Researcher: A tryptophan sits among the helices of this site, on a HEAT repeat domain-containing protein from the Microgenomates group.

The target sequence is MTGEVVESSQLIQALLEAAKKEQWETVDEKLIPQLGEVNSDTAAKELLGYVSDENPNIRDVVATSFAHLRGLNPEIESGVIEAMFKMAKKDKERYPAGRAAAYLLSLEKRPGLEDRVSHALEEFKRKAIQCNWTDDLKGAIPALESILS

The starting minibinder is EEEEEEEEEEEEEAVIEFAEIIHKKFKKADDEEKEELAKIILELGDYQIVLILLYFKKNYPDEFKDLLSLDILFEPRSGSPSVLYYLK

This is the structural model for those sequences.
């Protein structure tokens, strides 16, 4: 990509607007993949400004976007990791908390993080069960049992 | 107080029951059947997928590693994005 690629700030603003309008197909099939193609430290830094946004849809797409970013500057990556610890442990909404928990699970073997990740994921598990975030699982069992039969 | 505790136990049992059915099918599945099972897991929300994976990591660590080796789990999904792409 050259200096004429779409600015990451423009992509982020489009992502935030699409999330507010619940245009999930646009988010998932266009905007987040485009952020992953841009794959910039600047985008990650701007997204970090929204990890505590009042709108859970925004927190959700921000956490999802971090999954698509690779090779970030170590200081920026550390900021993302810290934000994901907070979100997994403190976020009261199932989607952003779940995104953050998945991010942390991928880090559990990273030197220096294993115990901290394990503790945060146990906290996440307790909250998810207490808040009944498992409510769809029993209903899905009959379909599960019928597949491959 | 006891009613609340019973509800939490019932919800944890749902995770266990779901994961154990996956485990039983996964144990005898060939590679194509494993991919079909993975597709079922991917229809869940990420918050539920993490709970199931934590159960597998604790109780069936070899299956957990085999499950993570399936390429289908790392593809973005339309309409319900999965963050399993992180789990490489």
């Amino acid at each position: 990509m050259t200096g004429e690629v779409v600015e990451s700030s423009q992509l982020i603003q489009a992502l935030l607007e699409a999330a507010k309008k619940e245009q999930w197909e646009t988010v998932d099939e266009k905007l987040i993949p485009q952020l992953g193609e841009v794959n910039s430290d600047t985008a990650a830094k701007e997204l970090l400004g929204y990890v505590s946004d009042e709108n859970p849809n925004i927190r959700d797409v921000v956490a999802t976007s971090f999954a698509h970013l690779r090779g970030l500057n170590p200081e920026i990556e550390s900021g993302v990791i810290e934000a994901m610890f907070k979100m997994a442990k403190k976020d009261k909404e199932r989607y952003p908390a779940g995104r953050a928990a998945a991010y942390l699970l991928s880090l559990e073997k990273r030197p220096g993080l294993e115990d901290r990740v394990s503790h945060a994921l146990e906290e996440f598990k307790r909250k998810a069960i207490q808040c009944n975030w498992t409510d769809d699982l029993k209903g899905a069992i009959p379909a599960l049992e019928s597949i491959l039969s | 107080e006891e009613e609340e505790e019973e509800e939490e136990e019932e919800e944890e049992e749902a995770v266990i029951e779901f994961a154990e059915i996956i485990h039983k099918k996964f144990k005898k599945a060939d590679d194509e059947e494993k991919e079909e099972l993975a597709k079922i897991i991917l229809e869940l929300g990420d918050y539920q997928i993490v709970l199931i994976l934590l159960y597998f990591k604790k109780n069936y660590p070899d299956e957990f590693k085999d499950l993570l080796s399936l390429d289908i789990l790392f593809e973005p999904r339309s309409g319900s994005p999965s963050v399993l792409y992180y789990l490489k």

What surrounds that tryptophan?

Modeller: The target's Trp133 lies near hydrophobic Phe124 and Leu137, with charged Arg99 and Glu108 elsewhere in the site. All structures and binding effects here are computed estimates, awaiting experimental confirmation. Edited residues are the binder's, and the partners they touch are the target's. The template is the best design so far.

Researcher: The first trial makes Glu10Tyr, Glu17Phe and Leu51Met. Glu10 pairs with Lys138, Glu17 touches Ile141, and Leu51 meets Phe124, Lys125 and Ala128. Does the variant hold on more tightly?

Modeller: Seemingly not; its predicted grip loosens. Met51 also reaches Ile129 and Thr134, but Tyr10 gives up the salt bridge, perhaps outweighing that gain.

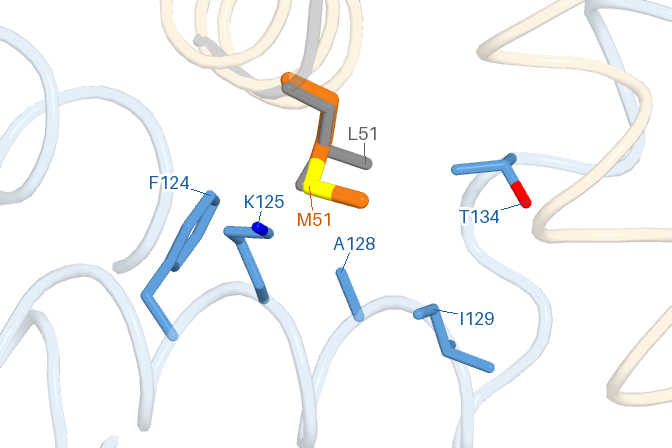
Leu51Met beside Phe124, Ile129 and Thr134, with the old side chain gray, the new orange and target residues blue. These views use one predicted model apiece and draw its polar contacts as dashes; only those that persist from model to model count as bonds in the text.

Researcher: Give me a call on Glu12Arg, Asp46Thr and Gln48His. Glu12 pairs with Lys125, Asp46 with Arg99, and Gln48 hydrogen-bonds to Trp133's backbone.

Modeller: Cut; predicted binding worsens sharply. Both salt bridges go, and His48 bonds to Asp135 instead. The combined losses may be responsible.

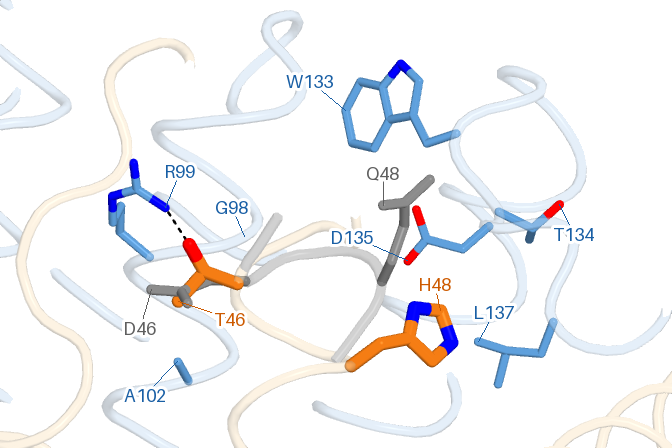
Gln48His and Asp46Thr near Trp133, Asp135 and Arg99.

Researcher: Are Ala14Ser, Ile52Val and Leu54Phe an improvement? Ala14 rests on Lys138, Ile52 grazes Leu137, and Leu54 touches Leu121.

Modeller: No, a predicted step backward. Those contacts persist and Phe54 adds Glu122, leaving the decline unexplained.

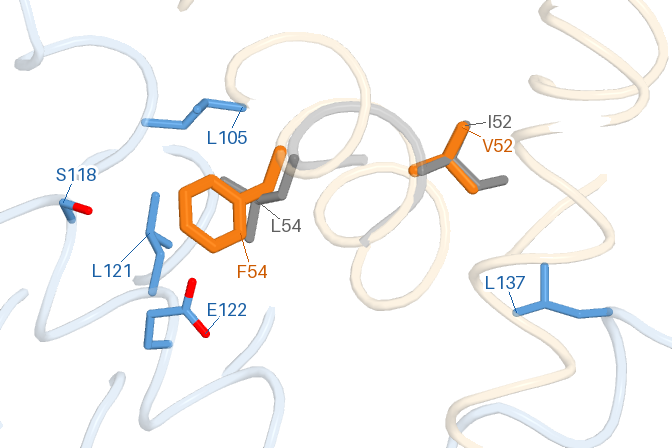
Leu54Phe and Ile52Val near Leu121, Glu122 and Leu137.

Researcher: Do Ile22Asp, Phe64Ile and Tyr86Ala tighten the hold? Ile22 meets Leu144, Phe64 brushes Glu108, and Tyr86 covers Ala67 and Ala102.

Modeller: Seemingly not; the modelled grip loosens and the binder shifts. Asp22 leaves Leu144, Ile64 has no stable partner, and Ala86 retains only Ala67. Lost hydrophobic packing is a plausible cause.

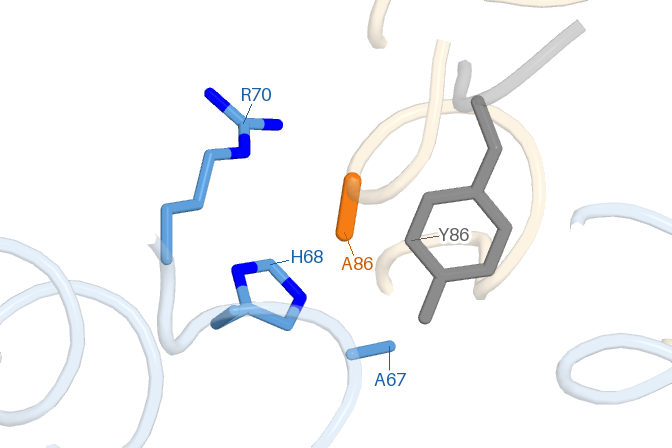
Tyr86Ala near Ala67 and His68, with the old binder overlaid on the new pose.

Researcher: Keep or cut Glu11Lys, Ala14Thr and Tyr47Leu? Glu11 bonds to Thr134, Ala14 touches Lys138, and Tyr47 lies against Arg94, Tyr95 and Trp133.

Modeller: Cut; computed binding worsens. Lys11 loses the bond, Thr14 adds Leu137, and Leu47 trades Arg94 and Tyr95 for Phe124 and Ala128. The lost bond or crowding at 14 might contribute.

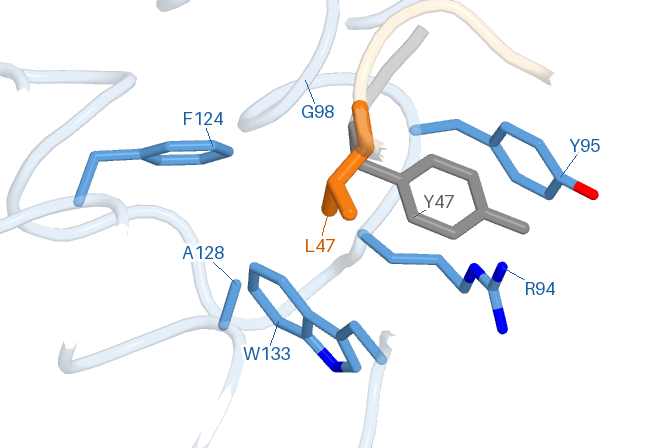
Tyr47Leu among Arg94, Tyr95, Phe124 and Trp133.

Researcher: Do Glu8Tyr, Ile21Ala and Pro81Asp improve on the template? Glu8 touches Gln130, Ile21 spans Ile141, Leu144 and Glu145, and Pro81 meets Thr64 and Arg99.

Modeller: No, they're predicted to be on par. Tyr8 loses contact and Ala21 keeps only Leu144. Asp81 pairs with Arg99 but approaches Asp28, so attraction and repulsion may cancel.

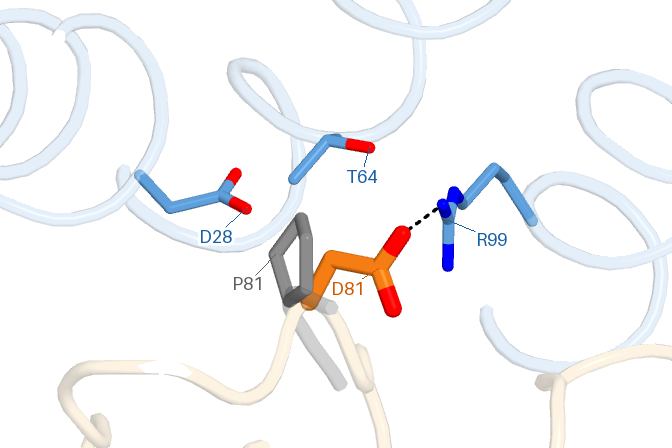
Pro81Asp near Asp28, Thr64 and Arg99.

Researcher: Is the grip tighter with Phe18Glu, Lys57Arg and Tyr86His? Phe18 covers Leu137, Ala140 and Leu144, Lys57 pairs with Glu108, and Tyr86 meets Ala67 and Ala102.

Modeller: Seemingly not; it loosens greatly in the prediction. Arg57 preserves the salt bridge, but His86 disengages. Glu18 puts a charge against Leu137 and Ile141, probably a costly place for it.

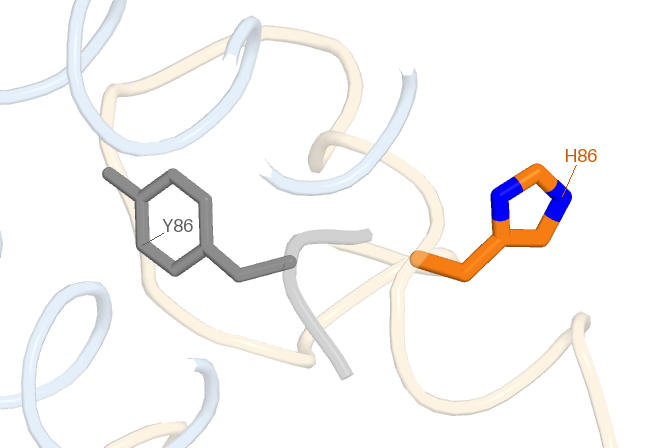
Tyr86His with the old binder overlaid on the new pose and no target residue near enough to draw.

Researcher: Your call on Glu12Ala, Ile22Leu and Gln48Pro? The originals contact Lys125, Leu144 and Trp133's backbone, respectively.

Modeller: Indifferent; predicted binding is flat. Ala12 touches Thr134, Leu22 keeps Leu144, and Pro48 keeps Leu137. The Lys125 salt bridge and Trp133 bond both appear dispensable here.

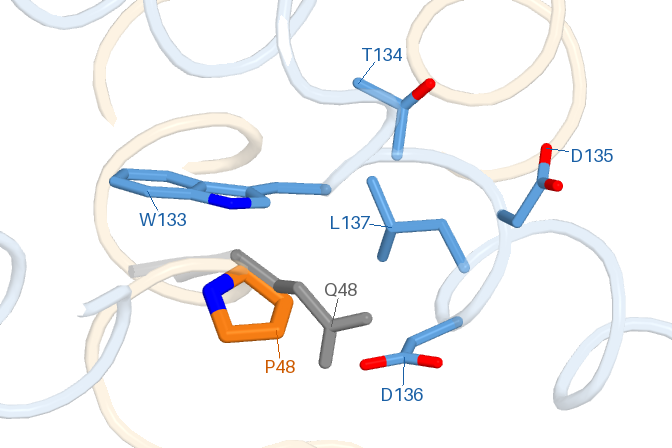
Gln48Pro beside Trp133 and Leu137.

Researcher: Are Ala14Ile, Val15Pro and Leu53Phe an improvement? Ala14 meets Lys138, Val15 sits on Thr134 and Leu137, and Leu53 on Leu105.

Modeller: No, a computed step backward. Phe53 keeps Leu105, Ile14 switches to Ile129, and Pro15 only skims its partners. Proline may disturb the binder's first helix.

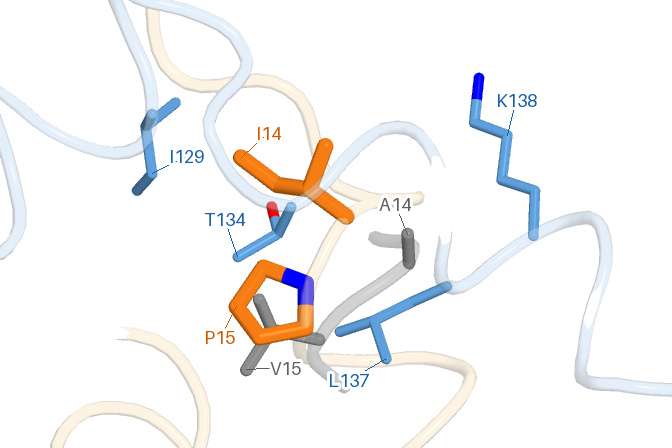
Ala14Ile and Val15Pro near Ile129, Thr134, Leu137 and Lys138.

Researcher: Do the loop edits Ser78Tyr, Ser80Gly and Pro81Ser strengthen the hold? The originals hydrogen-bond to Glu29, Asp28 and Arg99, respectively.

Modeller: Seemingly not; the predicted grip stays similar. All three bonds vanish, while Tyr78 leans on Asp28, suggesting they contribute little in this pose.

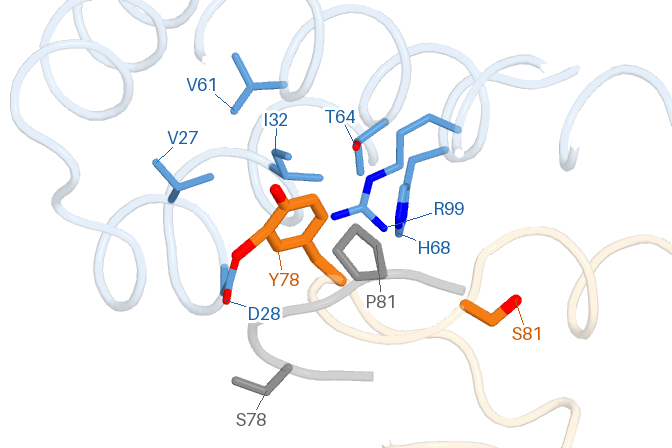
Ser78Tyr and Pro81Ser near Asp28 and Arg99, with the old binder overlaid on the new pose.

Researcher: Keep or cut Lys25Ile, Lys57Met and Leu87Met? Lys25 bonds to the backbone of Glu145 and Ile147, Lys57 pairs with Glu108, and Leu87 touches Leu105 and Ser106.

Modeller: Indifferent; modelled binding is flat. Ile25 nestles against Leu144, Ile147 and Leu148, Met57 adds Leu105, and Met87 keeps both partners. Hydrophobic packing may replace the lost polar interactions.

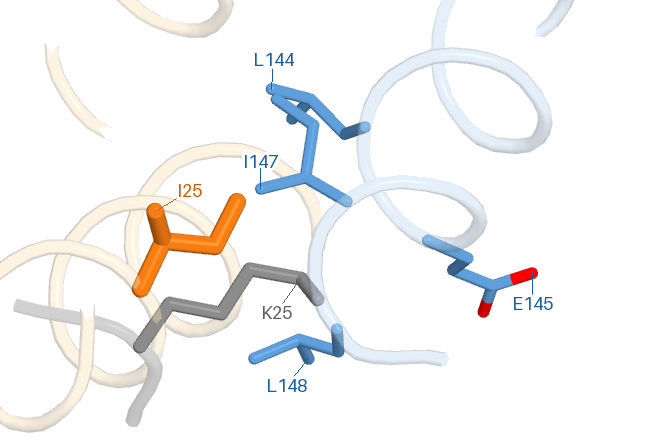
Lys25Ile beside Leu144, Ile147 and Leu148.

Researcher: Do Phe18Thr, Tyr47Leu and Leu53Tyr beat the template? Phe18 covers the Leu137 patch, Tyr47 adjoins Trp133, and Leu53 meets Leu105.

Modeller: No, they're on par in the prediction. Thr18 retains only Leu137, Leu47 still touches Trp133, and Tyr53 gains a bond to Glu108, possibly compensating. Neither original ring seems indispensable.

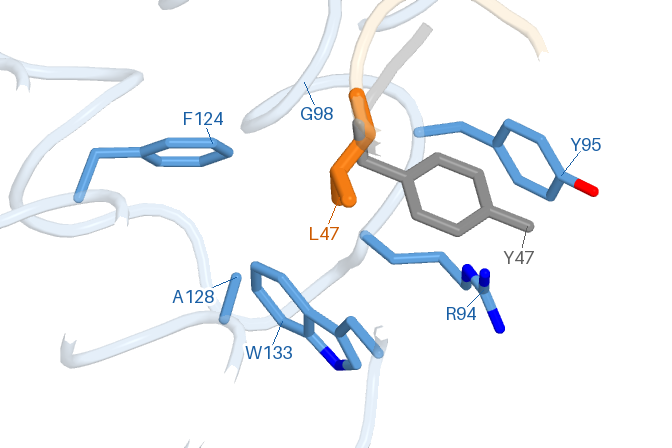
Tyr47Leu near Arg94, Gly98, Phe124 and Trp133.

Researcher: Is the hold tighter with Glu8Ala, Glu17Arg and Val83Tyr? Glu8 touches Gln130, Glu17 meets Ile141, and Val83 sits among Thr64, Arg99 and Ala102.

Modeller: Seemingly not; the computed grip loosens, although Arg17 pairs with Glu145. Ala8 merely grazes Ile129, and Tyr83 keeps only Ala102, its ring perhaps too bulky there.

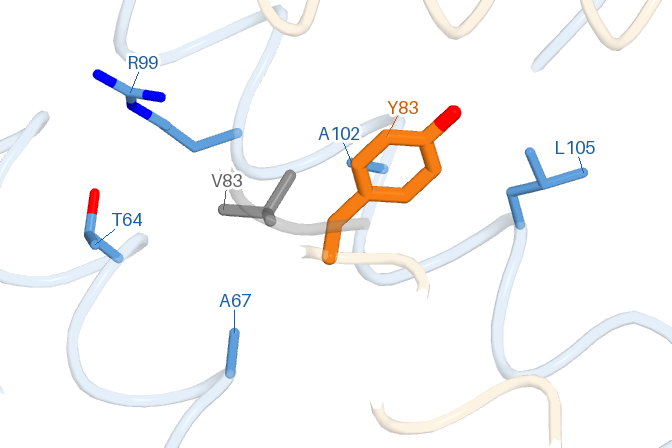
Val83Tyr near Thr64, Arg99 and Ala102.

Researcher: Your call on Gln48Lys, Val50Ala and Ser80Asp? Gln48 bonds to Trp133, Val50 fits against Ala101, Ala102 and Phe124, and Ser80 bonds to Asp28.

Modeller: Cut; predicted binding worsens drastically. The binder has no reliable placement, so its contacts can't be read. Shrinking Val50 might leave a cavity, but either new charge could also matter.

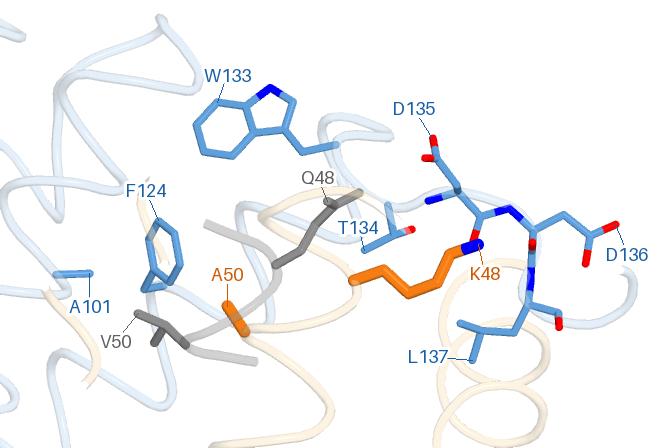
Gln48Lys and Val50Ala near Ala101, Phe124 and Trp133.

Researcher: Are Glu8Thr, Arg77Asn and Val83Asp an improvement? Glu8 touches Gln130, Arg77 has no stable partner, and Val83 meets Thr64, Arg99 and Ala102.

Modeller: No, they're computed to be on par. Thr8 meets Ile129, while Asn77 and Asp83 stay unengaged. Val83's packing appears expendable.

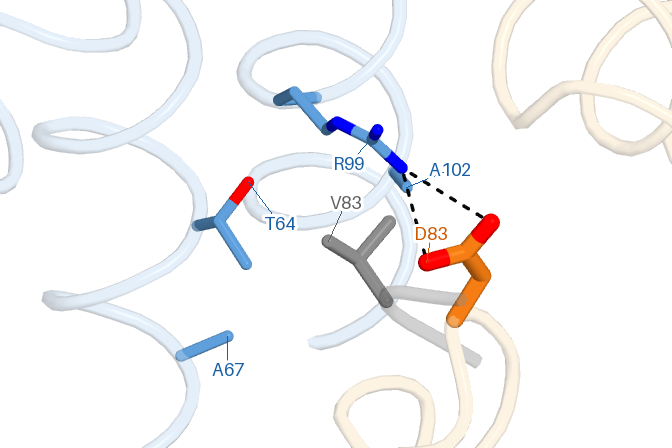
Val83Asp with Thr64, Arg99 and Ala102.

Researcher: Do Glu17Asp, Tyr85Phe and Leu87Met tighten the grip? Glu17 touches Ile141, Tyr85 brushes Arg70, and Leu87 meets Leu105 and Ser106.

Modeller: Seemingly not; the predicted grip stays similar. Asp17 recedes, Phe85 loses contact, and Met87 keeps both partners. These conservative edits probably disturb little.

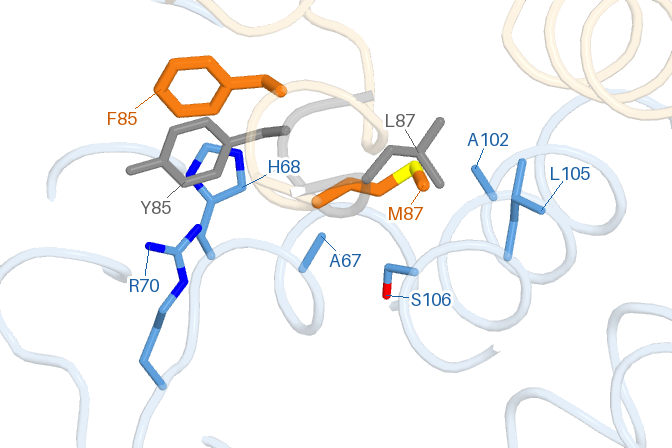
Leu87Met and Tyr85Phe near Leu105, Ser106 and Arg70.

Researcher: Keep or cut Tyr47Phe, Gln48Val and Val50Ile? Tyr47 and Gln48 contact Trp133, while Val50 meets Ala101, Ala102 and Phe124.

Modeller: Cut; modelled binding worsens severely. Phe47 gains neighbours, but Val48 loses the Trp133 bond and Ile50 leaves both alanines. Proline at 48 was tolerated without that bond, so poor fit in the binder's third helix seems likelier.

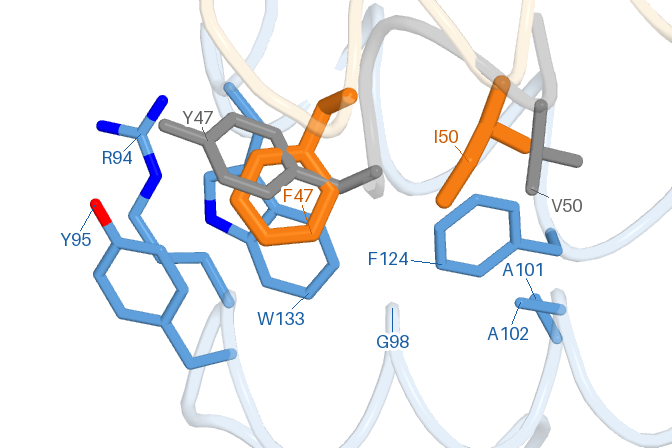
Tyr47Phe and Val50Ile among Gly98, Ala101, Ala102, Phe124 and Trp133.

Researcher: Do Glu1Gln, Glu11Gln and Phe64Tyr improve on the template? Glu1 has no stable partner, Glu11 contacts Asn132 and Thr134, and Phe64 brushes Glu108.

Modeller: Yes, a predicted improvement, and this becomes the template. The pose shifts, Gln1 stays free, Gln11 hydrogen-bonds to Asn132 and Thr134, and Tyr64 bonds to Glu108. The added bonds may help, though no edit is isolated.

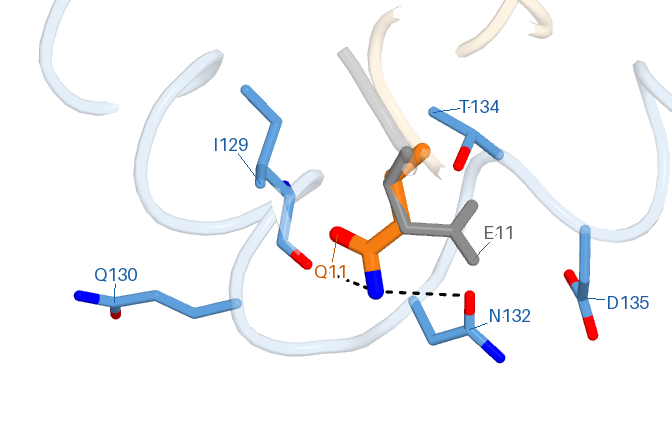
Glu11Gln near Ile129, Asn132 and Thr134.

Researcher: Is the hold tighter with Lys25Arg, Asp46Ala and Val83Ile? In this template, Lys25 bonds to Leu148's backbone, Asp46 pairs with Arg99, and Val83 has no stable partner.

Modeller: Seemingly yes; predicted binding improves, so these edits carry forward too. Arg25 keeps the bond, and Ala46 touches Arg99 without a salt bridge. The pose shifts again, bringing Ile83 to Ala143 and the binder's Leu73 onto Ala102, Leu105 and Ser106. That repacking may explain the gain.

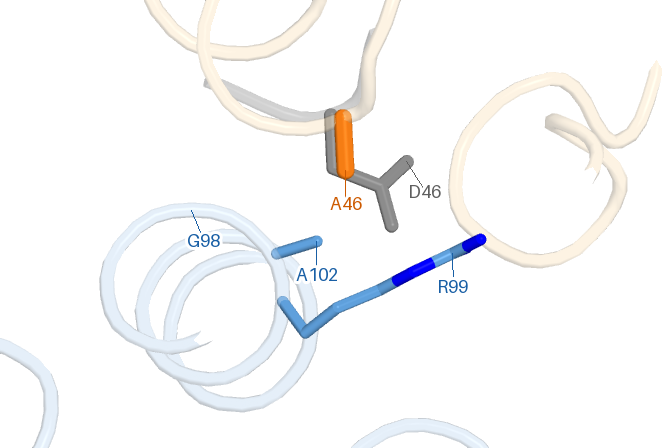
Asp46Ala beside Gly98, Arg99 and Ala102.

Researcher: Which design is best overall?

Modeller: That one, with a confidently predicted interface. It carries Glu1Gln, Glu11Gln, Lys25Arg, Asp46Ala, Phe64Tyr and Val83Ile.

Its sequence is QEEEEEEEEEQEEAVIEFAEIIHKRFKKADDEEKEELAKIILELGAYQIVLILLYFKKNYPDEYKDLLSLDILFEPRSGSPSILYYLK

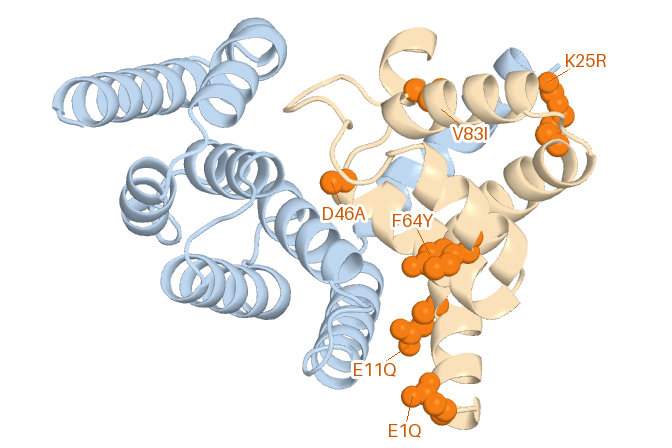
The final complex, with the target pale blue, the binder pale orange and changed side chains as orange spheres.

Researcher: What does this target want from a binder?

Modeller: The predictions favor two hydrophobic helical faces. The binder's Val15, Phe18, Ile21 and Ile22 cover the target's surface from Leu137 to Leu144. Its Tyr47, Val50, Leu51, Leu53 and Leu54 meet Trp133, Phe124, Leu105 and Leu121. In the final pose, its Leu73 and Phe74 add cover over Ala102.

Around that core, they favor binder Gln11 near Ile129, Ala46 against Arg99, Ile83 against Ala143, and hydrogen-bond donors at 25 and 64 for Leu148's backbone and Glu108. Individual salt bridges often look replaceable.

Since edits came in groups, the cautions are inferences. The predictions favor keeping the binder's Ala14 small and its Val50 unchanged, and avoiding proline at 15, acidic side chains at 18 or 22, and histidine, lysine or valine at 48.